The target is a MoaD/ThiS family protein from Actinomycetota, a family of small sulfur carriers, and the sequence may be one domain of it. The site spans a face of its sheet, the neighboring loops and its glycine-rich tail.

Target sequence: MAAQMKTGEGLVRVEFFGPFREFGHRVDLTVPSEVSFEELVSLLEERVGPGFADRAARRNTTFILDSRIVPPQALGEVRVCPGDRAAFALLVGGG

Starting binder, an 87-residue minibinder: SELTEEEIEELIDAILKKIEKAFKDEDYDKLSPEQKEQFKELVKVVIKFALEDFGIKNLEDFIKSEEELFKFVKTKGKEYLDFILNN

This is the structural model for those sequences.
């Protein structure tokens, strides 16, 4: 069982837009079979540096999974799987 | 033959302009300047992912899929516009 790739492991491609461009343009993460949003953010901070988690937690953050905006209230239910694409971008409120 | 990163960005910007024109006489003009920037940022995400989904690596690929690609991006753009206006 010393395989180079574990069952269910794969890549999640994360794109950064707007203010998130300070952390790079794109990151390819190796993840287990699935991760929560919180786990994804933690892995991203390890890869791109301190401050990412704090930035991602702000109200003005939009998280997109595969071309679907995930509302902030639904982030706790997110499962991100190998092969998925995600993006972090600015959310600007109306008021 | 393959599009460079710079050419891909130019293509994204061109598609975004067509999307903005498509929504000009609808709810787009109801957005504040800040909301317009949010809309453009979100639509760029859709366009970038769509270019990958349609397998567009060169101009020939784009020409073959342009109409279907634009329809897909426009559909998602409407969803994003509605999201912004309702939040």
């Amino acid at each position: 069982m010393a395989a180079q790739m574990k069952t269910g492991e794969g890549l999640v491609r994360v794109e950064f837009f707007g203010p998130f461009r300070e952390f790079g343009h794109r990151v390819d993460l190796t993840v287990p079979s699935e991760v929560s949003f919180e786990e994804l953010v933690s892995l991203l901070e390890e890869r791109v540096g301190p401050g990412f988690a704090d930035r991602a937690a702000r109200r003005n953050t939009t998280f997109i999974l595969d071309s679907r905006i995930v509302p902030p209230q639904a982030l706790g239910e997110v499962r991100v799987c190998p092969g998925d694409r995600a993006a972090f971008a600015l959310l600007v409120g109306g008021g | 033959s393959e599009l460079t990163e710079e050419e891909i960005e130019e293509l994204i910007d061109a598609i975004l302009k067509k999307i903005e024109k498509a929504f000009k006489d609808e709810d787009y003009d109801k957005l504040s300047p800040e909301q317009k920037e949010q809309f453009k940022e979100l639509v760029k995400v859709v366009i970038k992912f769509a270019l990958e989904d349609f397998g567009i690596k060169n101009l020939e690929d784009f020409i073959k899929s342009e109409e279907e690609l634009f329809k897909f991006v426009k559909t998602k753009g409407k969803e994003y516009l509605d999201f912004i206006l309702n939040n």

All structures were modeled rather than measured, so every effect on binding is a prediction. Names such as V92 always denote target residues, while binder residues are given by position.

The starting design, the first incumbent, laid its second helix across the site. Positions 34 and 38 met V92, positions 42 and 45 covered I64, and position 49 lay against E15, D66 and R85, with salt bridges nearby. The third helix touched I69.

The first candidate changed Q to E at position 35, F to Y at 49, Y to A at 80 and F to I at 83. Together these were predicted to be neutral, and the incumbent stayed. Tyrosine 49 kept the old ring's contacts and added hydrogen bonds to E15 and the A86 backbone, while alanine 80 gave up a bond to the S67 backbone. Gains and losses may have canceled.

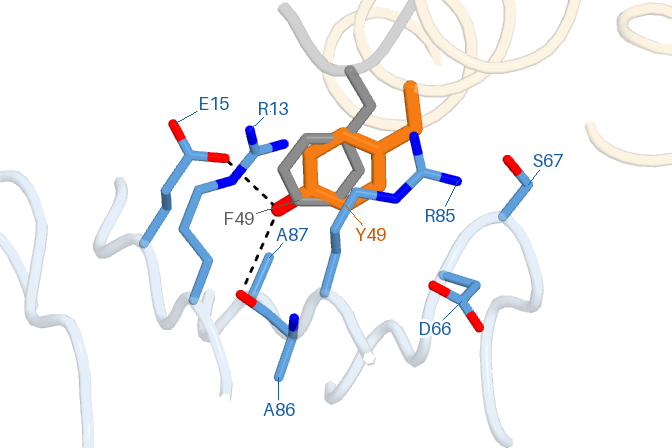
F to Y at position 49 near E15, R85 and A86, with the old side chain gray, the new one orange and target residues blue. Throughout, dashed lines are the polar contacts of just the one model drawn; a bond that most other predictions lack is treated as absent in the text.

L to N at position 42 was predicted to destabilize the complex and was dropped. Leucine had packed against T62 and I64, and the variant had no reliable placement. Losing nonpolar cover over I64 is a plausible cause in this setting.

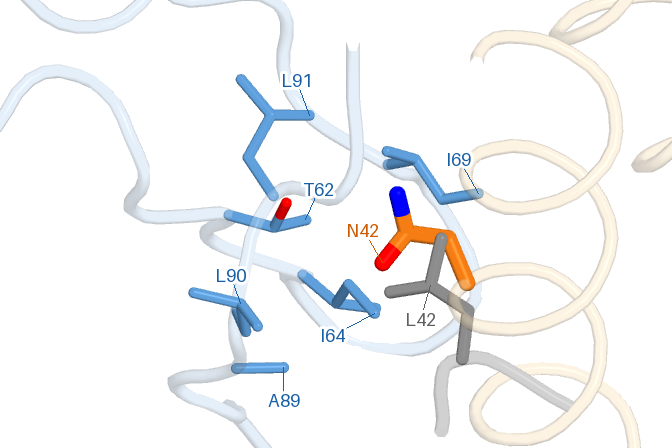
L to N at position 42, with T62, I64 and L90.

Next came E to Q at position 34, Q to Y at 38, V to T at 45 and E to K at 52, a set predicted to be deleterious and not kept. Its binding mode was uncertain. Glutamate 52 had paired with R13 and R85, which lysine would probably repel, but the other changes also altered interface residues.

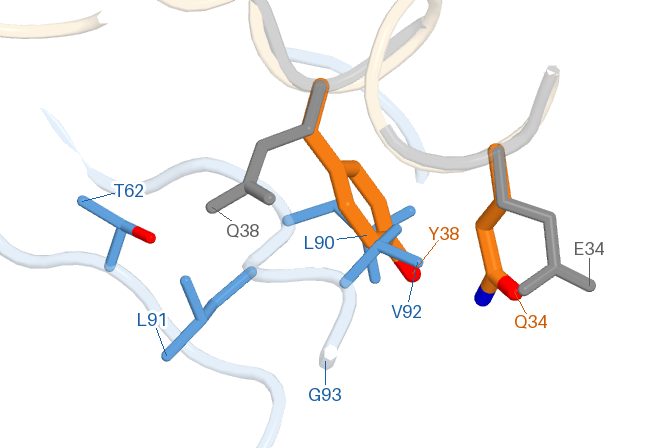
Q to Y at position 38 and E to Q at 34, laid onto the incumbent's pose beside L91 and V92.

A candidate with Q to L at position 38, L to S at 42, F to Q at 49 and N to R at 87 was predicted to destabilize the complex and was discarded. It did not dock convincingly. Leucine 38 could not repeat glutamine's hydrogen bond to the V92 backbone, and two nonpolar contact residues had become polar.

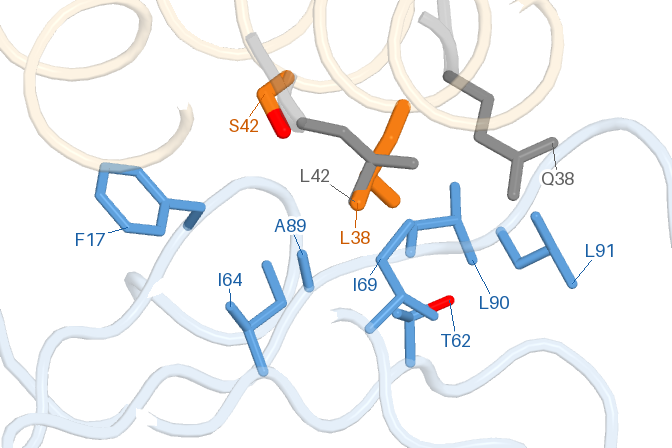
Q to L at position 38 and L to S at 42, near T62, I64 and L91.

Another combined Q to N at position 38, K to Q at 76, F to L at 83 and N to Q at 87. It was predicted to stabilize the complex greatly and became the incumbent. Asparagine 38 bonded to the backbone of L90 as well as V92. Glutamine 76, replacing a lysine that only grazed S67, packed on R68 and bonded to the I69 backbone. Position 83 shifted from I69 to P72, position 87 remained peripheral, and leucine 42 left I64. The new backbone bonds may explain the gain, though no change was isolated.

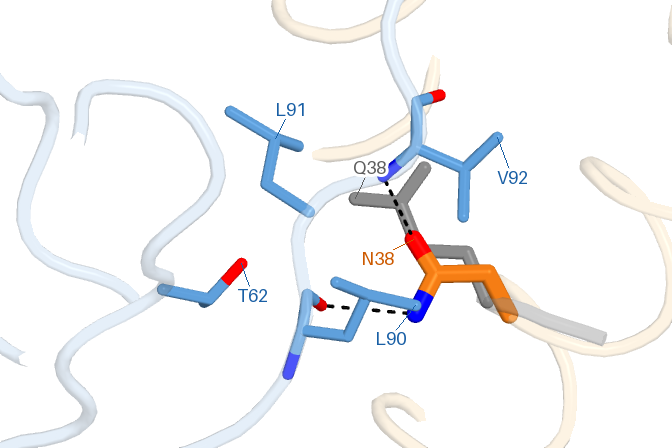
Q to N at position 38, with L90, L91 and V92.

F to N at position 49 was predicted to be deleterious, so phenylalanine stayed. The ring had spread over E15, I64, D66, S67 and R85 through A87. Asparagine bonded to the D66 backbone but lost the packing on E15, I64, A86 and A87, apparently a poor trade.

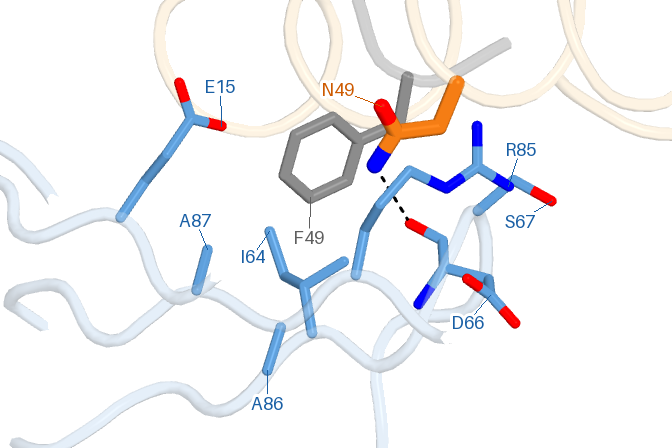
F to N at position 49, among I64, D66 and R85.

L to F at position 42 was predicted to destabilize the complex severely and was rejected. Leucine had been touching only T62. No dependable arrangement emerged for the ring, which may have been too bulky there.

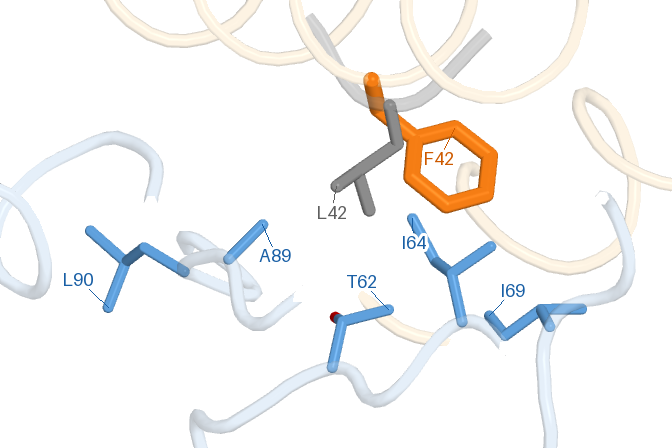
L to F at position 42, beside T62 and I64.

V to R at position 46, F to W at 49, D to E at 53 and Q to S at 76 were together predicted to be strongly deleterious, and none was kept. The pose was unresolved. Arginine put a long, charged chain where valine had met I69, tryptophan enlarged the central ring, and serine was probably too short to replace glutamine's bond to I69.

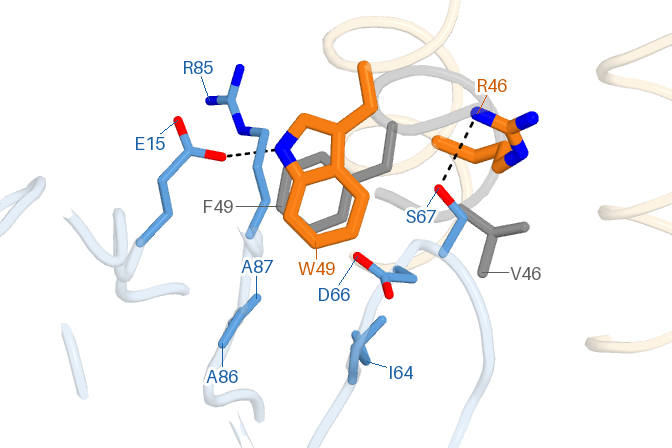
F to W at position 49 and V to R at 46, near I64, S67 and R85.

F to K at position 49 was predicted to be highly deleterious and was set aside. With no trustworthy pose, the reason is an inference: lysine replaced broad, flat packing with a flexible chain and a positive charge near R85.

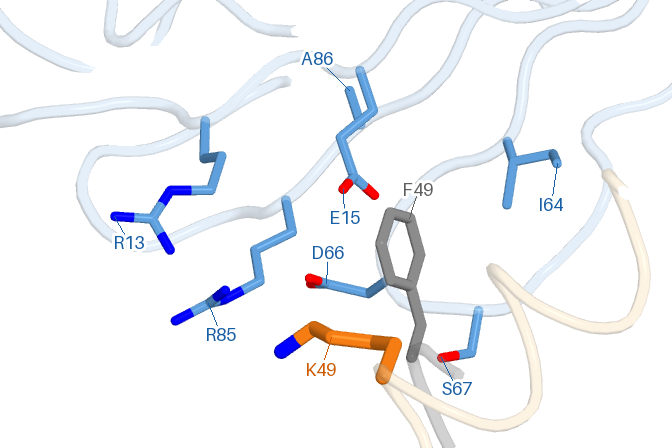
F to K at position 49, with E15, D66 and R85.

L to N at position 42, now tried on the newer incumbent, was predicted to be strongly beneficial and was carried forward. Where leucine had only packed on T62, asparagine also hydrogen-bonded to it and to the L90 backbone. Tyrosine 80 gained a bond to T62 too. The same change had been unfavorable in the starting design. Plausibly, with position 42 already off I64 and asparagine 38 a turn away, it now cost little packing and extended a polar network.

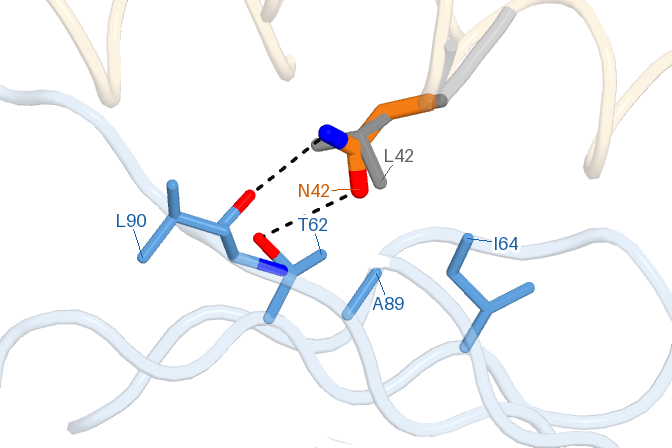
L to N at position 42, beside T62, A89 and L90.

The next candidate carried K to Q at position 48, D to E at 53, E to K at 79 and I to H at 84. A large destabilization was predicted, and the incumbent stood. The docking was uncertain, but lysine 48 had formed a salt bridge with E15 and isoleucine 84 had rested on G93, so either loss could have mattered.

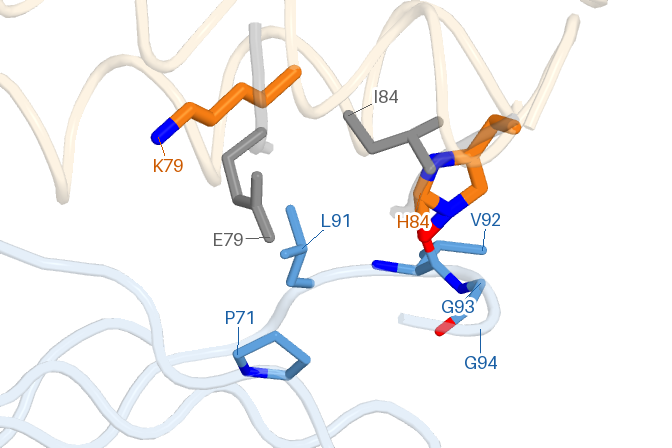
I to H at position 84 and E to K at 79, with P71, G93 and G94.

Q to D at position 35 was predicted to destabilize the complex sharply and was not adopted. Aspartate still touched V92 but lost glutamine's hydrogen bond to the G93 backbone, and asparagine 38 lost its bonds to L90 and V92. The shorter, charged side chain seems to have unsettled the hold on the tail.

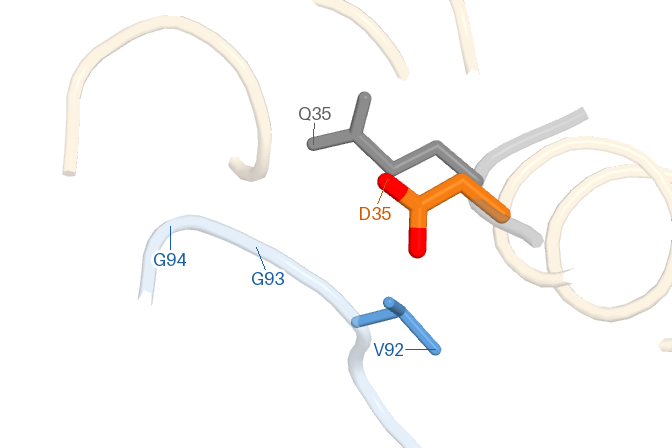
Q to D at position 35, alongside V92, G93 and G94.

For N to K at position 38, F to Q at 49, F to Q at 72 and L to M at 83, the prediction was strongly deleterious, and the set was dropped. No credible pose was found. It removed the amide that bonded to L90 and V92, the central ring, and a second ring lying on S67 and R68.

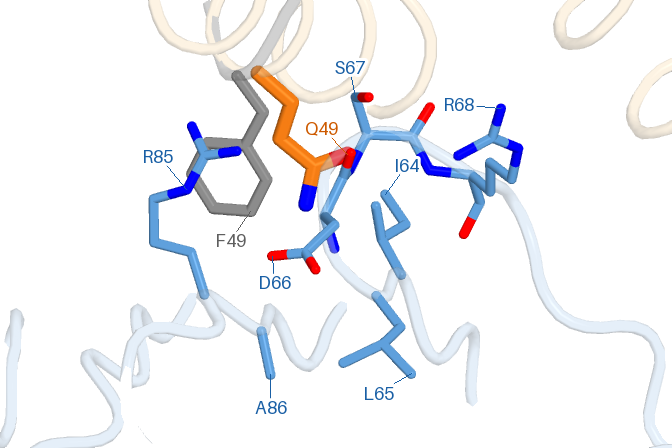
F to Q at position 49, laid onto the incumbent's pose near I64, D66 and R85.

N to I at position 38, V to F at 45, V to H at 46 and F to D at 49 were predicted to destabilize the complex heavily and were also dropped. Placement was unreliable. Isoleucine's side chain could not hydrogen-bond, larger residues replaced the valines on F17, I64 and I69, and aspartate brought negative charge toward E15 and D66.

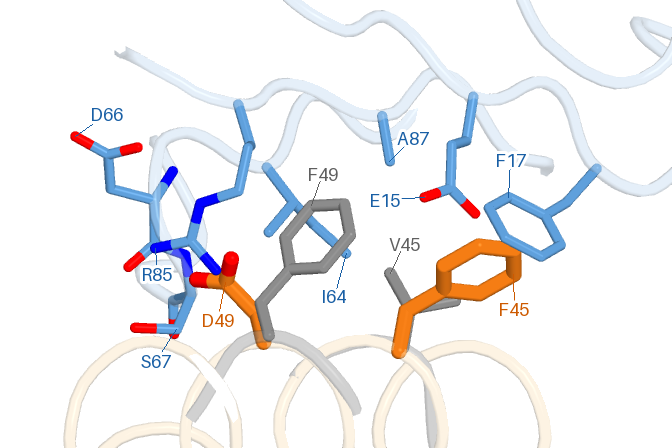
F to D at position 49 and V to F at 45, laid onto the incumbent's pose by E15, F17 and I64.

Q to T at position 35 was predicted to be deleterious, leaving glutamine in place. Threonine only brushed V92 and G93, and position 87 lost its backbone bond to G95. Like aspartate, it probably lacked the necessary reach.

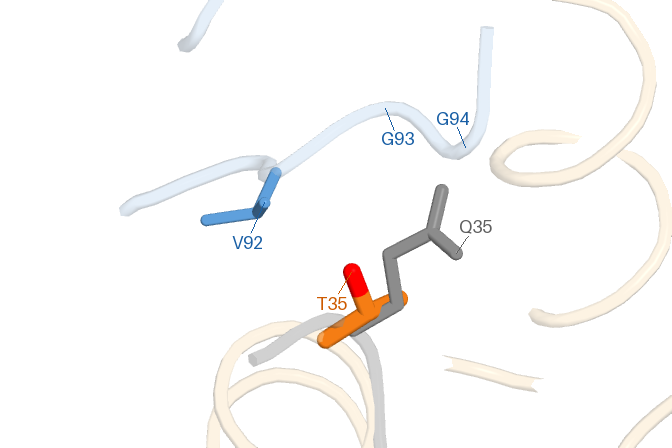
Q to T at position 35, with V92 and G93.

D to E at position 53, E to Q at 79, Y to A at 80 and I to V at 84 were predicted to be neutral overall, so the incumbent remained. Glutamate 53 switched its salt bridge from R85 to R68, glutamine 79 packed on I69 and P71, and valine 84 kept the backbone bond to G94. Alanine 80 surrendered tyrosine's bonds to T62 and L90, which were evidently dispensable or compensated.

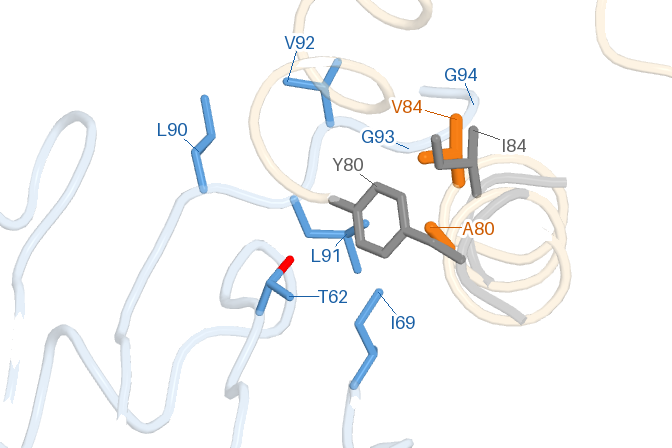
Y to A at position 80 and I to V at 84, near T62, L90 and G94.

E to A at position 34, F to M at 49, A to N at 50 and D to E at 53 were predicted to be strongly deleterious and were not retained. Alanine 34 nearly lost V92, methionine 49 missed E15 and D66, and glutamate 53 made no salt bridge. Position 50 gained a bond to S67, but asparagine 42 lost its bond to T62. The damage may have been cumulative.

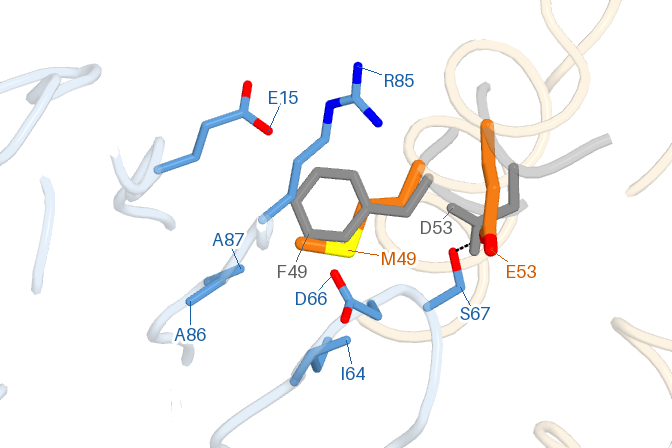
F to M at position 49 and D to E at 53, among E15, S67 and R85.

The best design overall carried asparagine at positions 38 and 42, glutamine at 76 and 87, and leucine at 83. It was predicted to bind far better than the start, with a confidently modeled interface.

Final sequence: SELTEEEIEELIDAILKKIEKAFKDEDYDKLSPEQKENFKENVKVVIKFALEDFGIKNLEDFIKSEEELFKFVKTQGKEYLDLILNQ

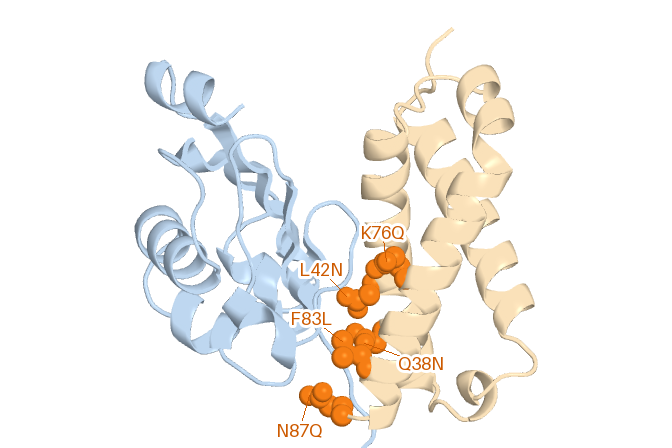
The final complex, with the target pale blue, the binder pale orange and side chains that differ from the start as orange spheres.

Against this target, the predictions favor a nonpolar center flanked by hydrogen bonds to the target's backbone. Position 49 suits phenylalanine, and perhaps tyrosine, over the patch from I64 to A87, with valines at 45 and 46 covering F17, I64 and I69. The tail favors amides: glutamine at 35 for G93, asparagine at 38 for L90 and V92, and asparagine at 42 for T62 and L90, the last only in the remodeled interface.

With less certain individual roles, glutamine 76 holds the I69 backbone, lysine 48 pairs with E15, and acids at 52 and 53 face R13 and R85. Tyrosine 80 appears replaceable. The predictions argue against small polar or charged residues at 49, a bulky ring at 42 and shorter side chains at 35.